Biochemist: How does a small protein grip a site that mixes exposed hydrophobic side chains and a strand edge with so many arginines? The target is a WYL domain-containing protein from Alphaproteobacteria.

Target sequence: MLPLELRPLLADNLFHVGRNRPETPAVDLRIMRQAMRDQFKLQLAYRGPAGEETLRVIWPIMLGFVEAKLFVAGWCELREDFRTFRADRIERIKVIEERYPGRRRDLVKRWRTLADEERASASARAGNPRGS

Starting minibinder: SEEELKKLLMEVFDLSEKNASVLHFAIHNSGGKPVLLDADDSEEERVRKLRDFSNNNKNVSDEELKELAKIFKKQGEDIFFQFGGPVFFKEDQ

The predicted pose of the binder on its target:
Amino acid sequence: MLPLELRPLLADNLFHVGRNRPETPAVDLRIMRQAMRDQFKLQLAYRGPAGEETLRVIWPIMLGFVEAKLFVAGWCELREDFRTFRADRIERIKVIEERYPGRRRDLVKRWRTLADEERASASARAGNPRGS
Amino acid sequence: SEEELKKLLMEVFDLSEKNASVLHFAIHNSGGKPVLLDADDSEEERVRKLRDFSNNNKNVSDEELKELAKIFKKQGEDIFFQFGGPVFFKEDQ
């Protein structure tokens, strides 16, 4: 235990230094990844860009690194669509002990097909020369 | 930042600093090419995908790629990488 005469100084120093910690909370990615392997639904407390929190139930299918950011891809029940969620915006996770329908591999294929279709469409718009 | 990306790779995939540096180097040499490591891929398939992802860069050895492939195989997940190039997925708001 620290001597009594040092405690006020140490408390002040720790208080000031404590502001140097990263502000983004880290969710336990091991729990999320296990849910992917087991095909369990996840409830996410998800922080939007304005700081608002929403609850989402998703069927997690894949991790993605895009441009140095980690994303969780999955079917979002609220949106009834595939969405990616920034991992740094996931404040809390809860495993819902309910397996989502279908096979995760088939959902990954559907996600890839939709992404490839958008890529092809964007390329056609960008690469089409005028006047021909 | 690059330091943040490497730290994140180490944390997410339980990589040593050495293995994370190898993956980080492959990412920078990918030319924006995506790669999907399938949960059911064999170790050999993962090596082939990672070698292609790195554009067969000579500064990445087969031994280094085999180490990464073994780690990813043990984790058994579908993992997507794309650095550069257009990104076509719906980010939730």
């Amino acid at each position: 235990m620290l001597p009594l005469e040092l405690r006020p100084l140490l408390a002040d120093n720790l208080f000031h230094v404590g502001r140097n910690r990263p502000e983004t909370p880290a969710v336990d990615l091991r729990i999320m990844r296990q849910a992917m392997r087991d095909q369990f639904k996840l409830q996410l407390a998800y922080r939007g860009p304005a700081g608002e929190e929403t609850l989402r139930v998703i069927w997690p299918i894949m991790l993605g690194f895009v441009e140095a950011k980690l994303f969780v891809a999955g079917w979002c029940e609220l949106r009834e669509d595939f969405r990616t969620f920034r991992a740094d915006r996931i404040e809390r996770i809860k495993v819902i002990e309910e397996r989502y329908p279908g096979r995760r591999r088939d959902l990954v294929k559907r996600w890839r097909t939709l992404a490839d279709e958008e890529r092809a469409s964007a390329s056609a718009r960008a690469g089409n020369p005028r006047g021909s | 930042s690059e330091e943040e990306l490497k730290k994140l790779l180490m944390e997410v995939f339980d990589l040593s600093e050495k293995n994370a540096s190898v993956l980080h180097f492959a990412i920078h040499n990918s030319g924006g090419k995506p790669v999907l490591l399938d949960a059911d891929d064999s170790e050999e398939e993962r090596v082939r995908k990672l070698r292609d992802f790195s554009n067969n860069n000579k500064n990445v050895s087969d031994e280094e790629l085999k180490e990464l492939a073994k780690i990813f195989k043990k984790q058994g997940e579908d993992i997507f990488f794309q650095f550069g190039g257009p990104v076509f997925f719906k980010e939730d708001q």

Structural biologist: All the structures and outcomes here are computed, with no experimental check. Initially, the binder's second strand pairs with target L63, F65 and E67, its first helix covers F65, and its acidic loop residues meet arginines.

Biochemist: What does L9A+F13M+I79L+F88L do?

Structural biologist: Predicted binding is greatly reduced, and the variant has no reliable pose. Binder L9 and F13 originally lie against target F65, I79 grazes L63, and F88 rests on the helix bearing E118, R119 and A122. Thinning the cover over F65 may hurt, but no substitution can be singled out.

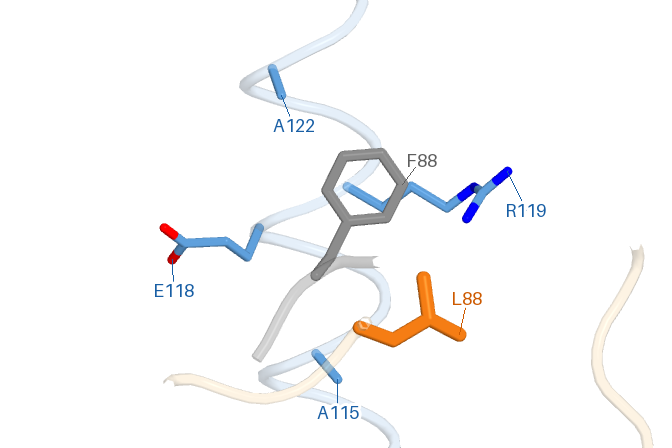
F88L beside target A115, E118, R119 and A122, with the old side chain gray, the new one orange and target residues blue. Here and below, any dashes link polar atoms that lie close in one sampled model; the description keeps to bonds found in a majority of the models.

Biochemist: And F80N, in the binder's second strand?

Structural biologist: It is a poorer predicted binder. Phenylalanine sits against target M62, V66 and W111, while asparagine retains only M62. The backbone hydrogen bonds survive, so the likely cost is a small polar group on a hydrophobic patch. We keep the starting design.

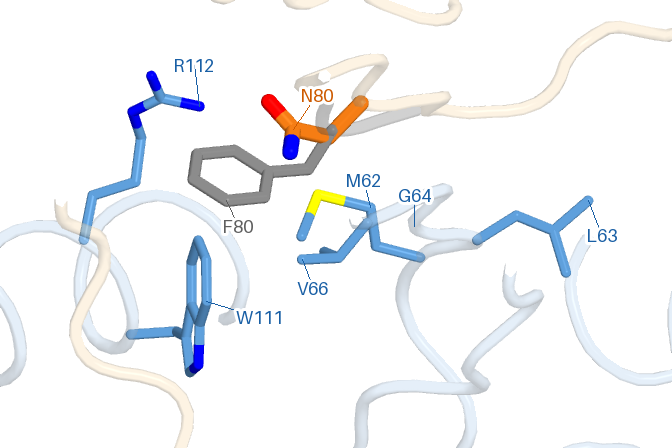
F80N with target M62, L63, G64, V66, W111 and R112.

Biochemist: How about the loop substitutions P34S+D78P?

Structural biologist: They are expected to enhance affinity, making this the best design so far. Binder P78 gives up aspartate's salt bridge to target R104, but nestles against M62 and R104 and keeps the backbone hydrogen bond to L63. Proline may steady the entry into the strand. Binder S34 only brushes target R112, though its contribution cannot be separated.

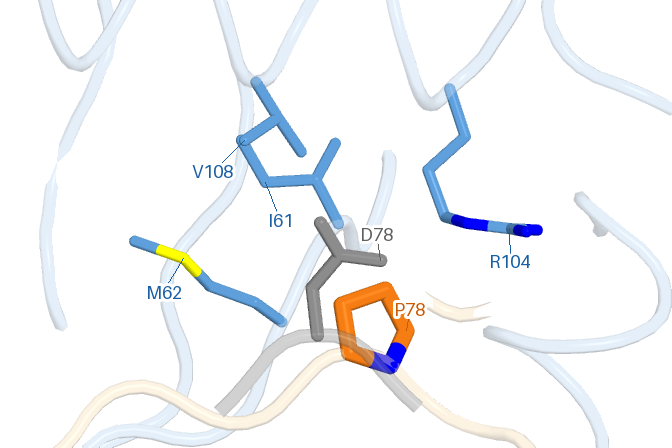
D78P with target I61, M62, R104 and V108.

Biochemist: Building on that, L9M+E77Q+F81Y+D92K?

Structural biologist: This is a far poorer predicted binder. Binder Q77 loses glutamate's salt bridges to target R33 and R37, and K92 loses aspartate's to R56, R79 and R83. Binder M9 still meets target F65, but Y81 shifts from it to L63, and some strand pairing disappears. Removing acids among arginines is a plausible cause.

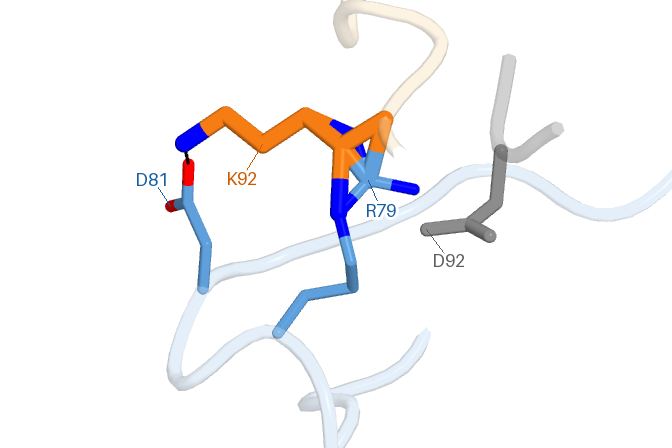
D92K near target R79 and D81, with the old binder laid onto the new pose.

Biochemist: What about F89L, in the binder's tail?

Structural biologist: Predicted binding is essentially unchanged. Leucine keeps target V66 and F71 but misses T84, suggesting that an aromatic ring is optional here. F89 stays.

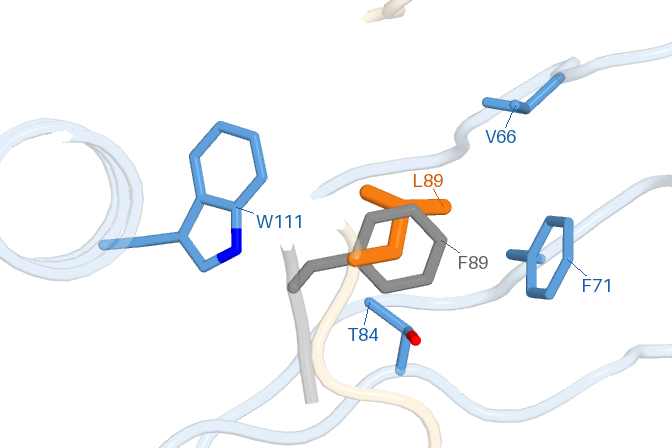
F89L with target V66, F71, T84 and W111.

Biochemist: And F83H, just past the second strand?

Structural biologist: Predicted binding is improved, so H83 is carried forward. Phenylalanine leans on target E67, whereas histidine only skims E67 and A68. Elsewhere, binder I27 replaces F13 against target F65. A more polar ring may suit an acidic neighbor, but the contacts offer no clear explanation.

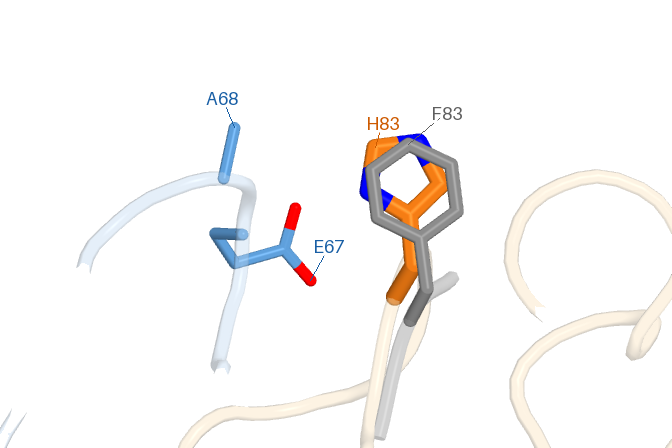
F83H with target E67 and A68.

Biochemist: What comes of E4Q+D38N+I79V+F81W?

Structural biologist: That combination is expected to reduce affinity. Binder Q4 loses touch with target P22, N38 grazes V108, V79 still barely reaches L63, and W81 stays on F65. The salt bridge from binder E91 to target R89 also goes, as does binder V87's contact with target V66. The cause remains unclear.

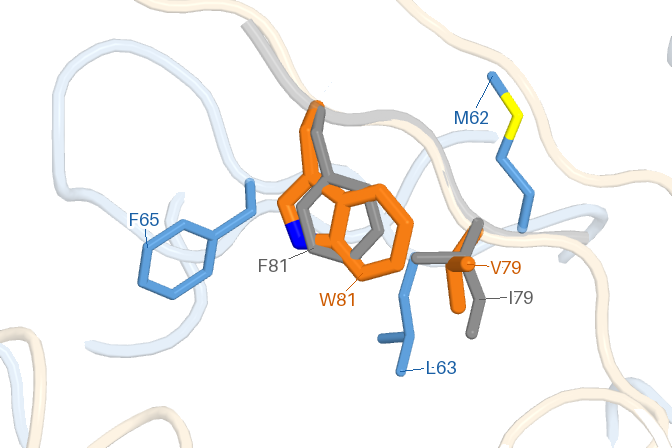
F81W and I79V with target M62, L63 and F65.

Biochemist: How does I71F+Q75N+E77I+P78D fare?

Structural biologist: Predicted binding is reduced. Binder I77 preserves the packing on target R33, M36 and L63 but cannot form glutamate's salt bridges. The shorter N75 drops a hydrogen bond to R33, and D78 loses proline's contact with R104. Binder position 71 makes no lasting contact either way. Weaker engagement of these arginines probably matters.

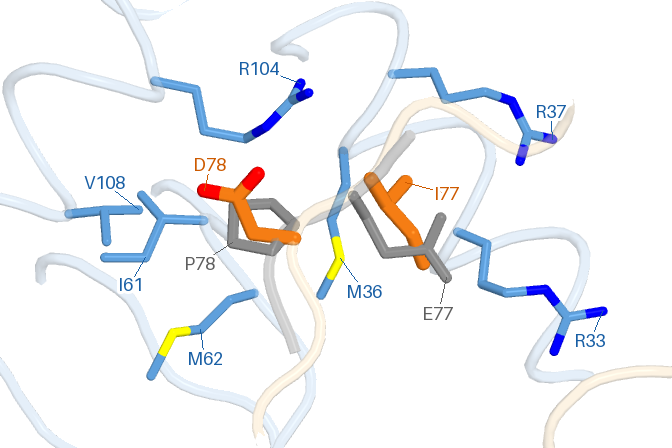
P78D and E77I with target R33, M36, R37, I61, M62, R104 and V108.

Biochemist: And L8I+F80M?

Structural biologist: Predicted binding holds about level, and neither is adopted. Binder I8 loosens its contact with target F65. M80 loses V66 but, unlike asparagine, reaches W111 as well as M62, so a long hydrophobic side chain seems an adequate substitute.

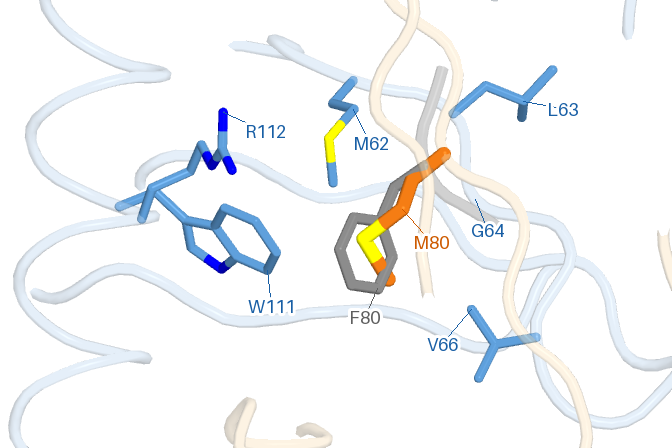
F80M with target M62, L63, G64, V66, W111 and R112.

Biochemist: What happens with L5S+L9F+H83A+E91D?

Structural biologist: The variant is a poorer predicted binder. Binder S5 barely reaches target A68, and although F9 stays on F65, L8 leaves it. A83 gains a backbone hydrogen bond to target E67 while binder G84 loses its own. The shorter D91 trades target F71, R86 and the R89 salt bridge for T84. Any of these losses could contribute.

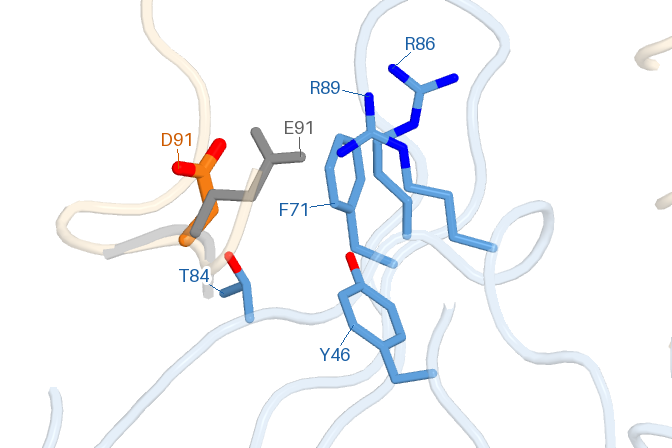
E91D with target Y46, F71, T84, R86 and R89.

Biochemist: And D40T+F80V+Q82M+Q93S?

Structural biologist: Predicted binding is sharply reduced. Binder T40 loses the salt bridge to target R105, and S93 the hydrogen bonds to R56 and R79. V80 keeps M62 and W111 but misses V66, which M82 picks up, and the strand remains paired. Losing polar contacts while shrinking position 80 may add up.

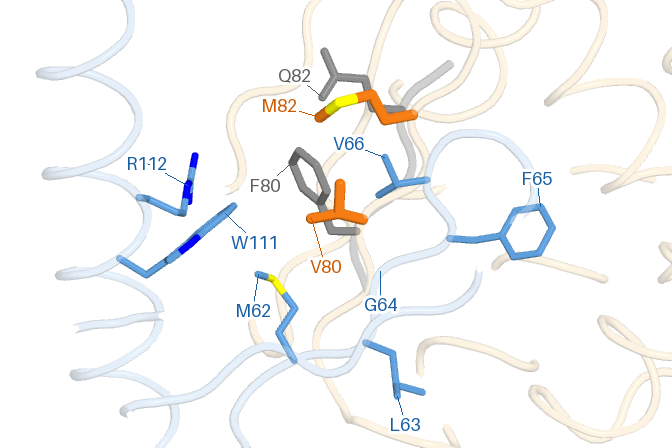
F80V and Q82M with target M62, L63, G64, F65, V66, W111 and R112.

Biochemist: What of H24V+D38L+E45V+F88P?

Structural biologist: It is a better predicted binder and becomes the best design so far. Binder positions 24 and 45 stay clear of the target, and L38 just brushes V108. P88 only skims target A115 and R119, where phenylalanine lay against both and W111. Meanwhile binder V12 and F13 settle onto target F65. A stiffer loop or better-seated helix might help, but no single substitution earns the credit.

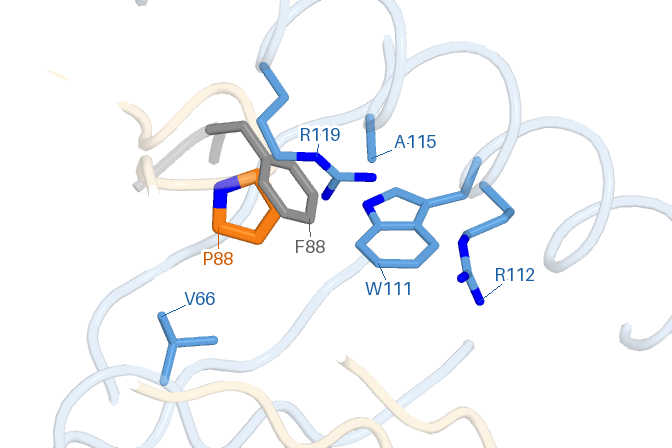
F88P with target V66, W111, R112, A115 and R119.

Biochemist: From there, H28K+D40E?

Structural biologist: Predicted binding is about the same, so the pair is set aside. Binder position 28 remains off the interface. E40 rests against target R105 without aspartate's salt bridge, suggesting that this bridge is dispensable.

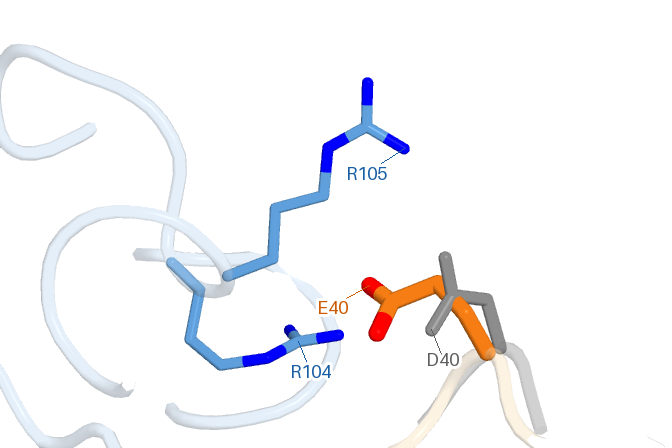
D40E with target R104 and R105.

Biochemist: And F13L+D40E+V87L+E91P?

Structural biologist: Together they are expected to enhance affinity, and all are kept. Binder L13 holds target F65 but releases L63, while binder V12 gains target L29 and L70, and L8 gains K69. E40 again lies against target R105, L87 lightly touches V66, E67, E118 and R119, and P91 leaves F71 and R86. Closer packing of the first helix may outweigh the tail's losses, which include binder K90's bonds to target D81 and T84.

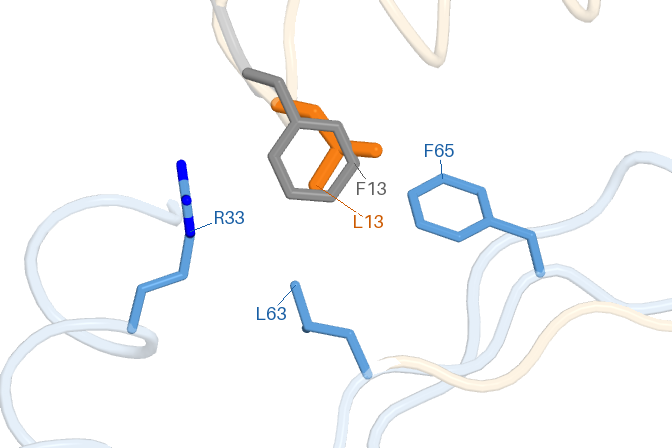
F13L with target R33, L63 and F65.

Biochemist: What about Q75K+I79D+Q82N+P86W?

Structural biologist: Predicted binding falls steeply, and the pose shifts. Binder K75 loses the hydrogen bond to target R33 and brings positive charge near R37. D79 abandons isoleucine's packing on F65. N82 keeps the strand pairing but no longer reaches target R119, and bulky W86 loses proline's fit against R119, A122 and S123. Disturbing several regions at once probably explains the drop.

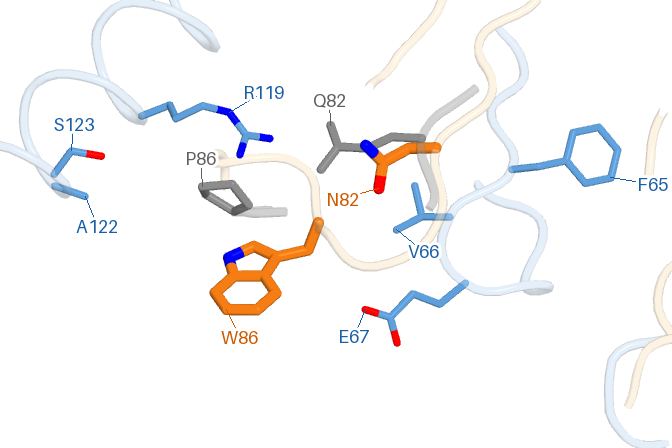
Q82N and P86W with target F65, V66, E67, R119, A122 and S123.

Biochemist: And Q93L, at the binder's C-terminus?

Structural biologist: It is expected to reduce affinity. Glutamine makes a hydrogen bond involving backbone with target R83, whereas leucine only grazes P49, R56, R79 and R89. Binder Q82 and P88 also lose packing on target R119, though D92 gains a salt bridge to R56. A greasy side chain seems ill suited to these charged surroundings.

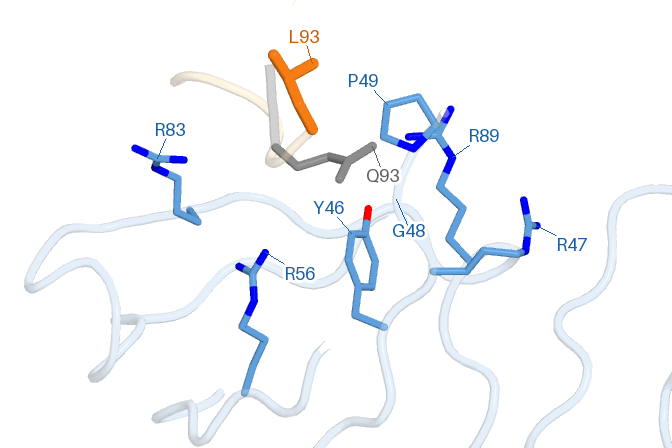
Q93L with target Y46, R47, G48, P49, R56, R83 and R89.

Biochemist: Which design comes out best overall?

Structural biologist: The one carrying F13L+H24V+P34S+D38L+D40E+E45V+D78P+F83H+V87L+F88P+E91P. It is a far better predicted binder than the start, with a confidently modelled interface.

Final sequence: SEEELKKLLMEVLDLSEKNASVLVFAIHNSGGKSVLLLAEDSEEVRVRKLRDFSNNNKNVSDEELKELAKIFKKQGEPIFFQHGGPLPFKPDQ

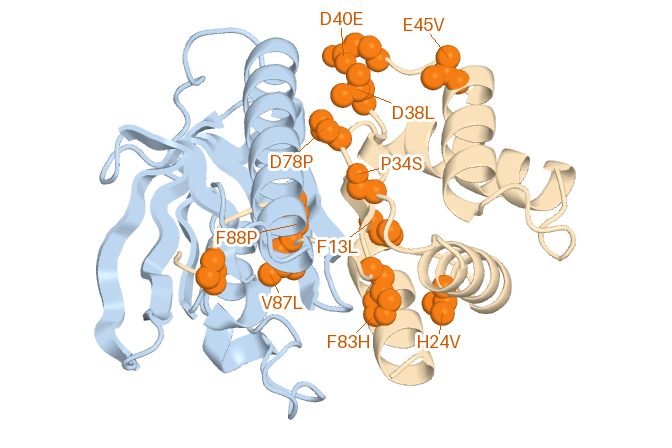
The whole final complex, with the target pale blue, the binder pale orange and side chains that differ from the start as orange spheres.

Biochemist: So what does this target want?

Structural biologist: The predictions favor a binder strand paired with target L63, F65 and E67, with hydrophobic binder residues 8, 9, 12, 13, 79 and 81 surrounding F65. Binder position 80 suits phenylalanine, or apparently methionine, against target M62 and W111, while 89 accepts phenylalanine or leucine against V66 and F71. Histidine is favored over phenylalanine at 83.

Evidence from combined substitutions is less certain, but points to binder E77 facing target R33 and R37, Q75 reaching R33, Q82 reaching R119, and prolines at 78, 86 and 88. The predictions discourage asparagine at 80 and leucine at 93 and, more tentatively, charge at 79 or lysines facing the target's arginines.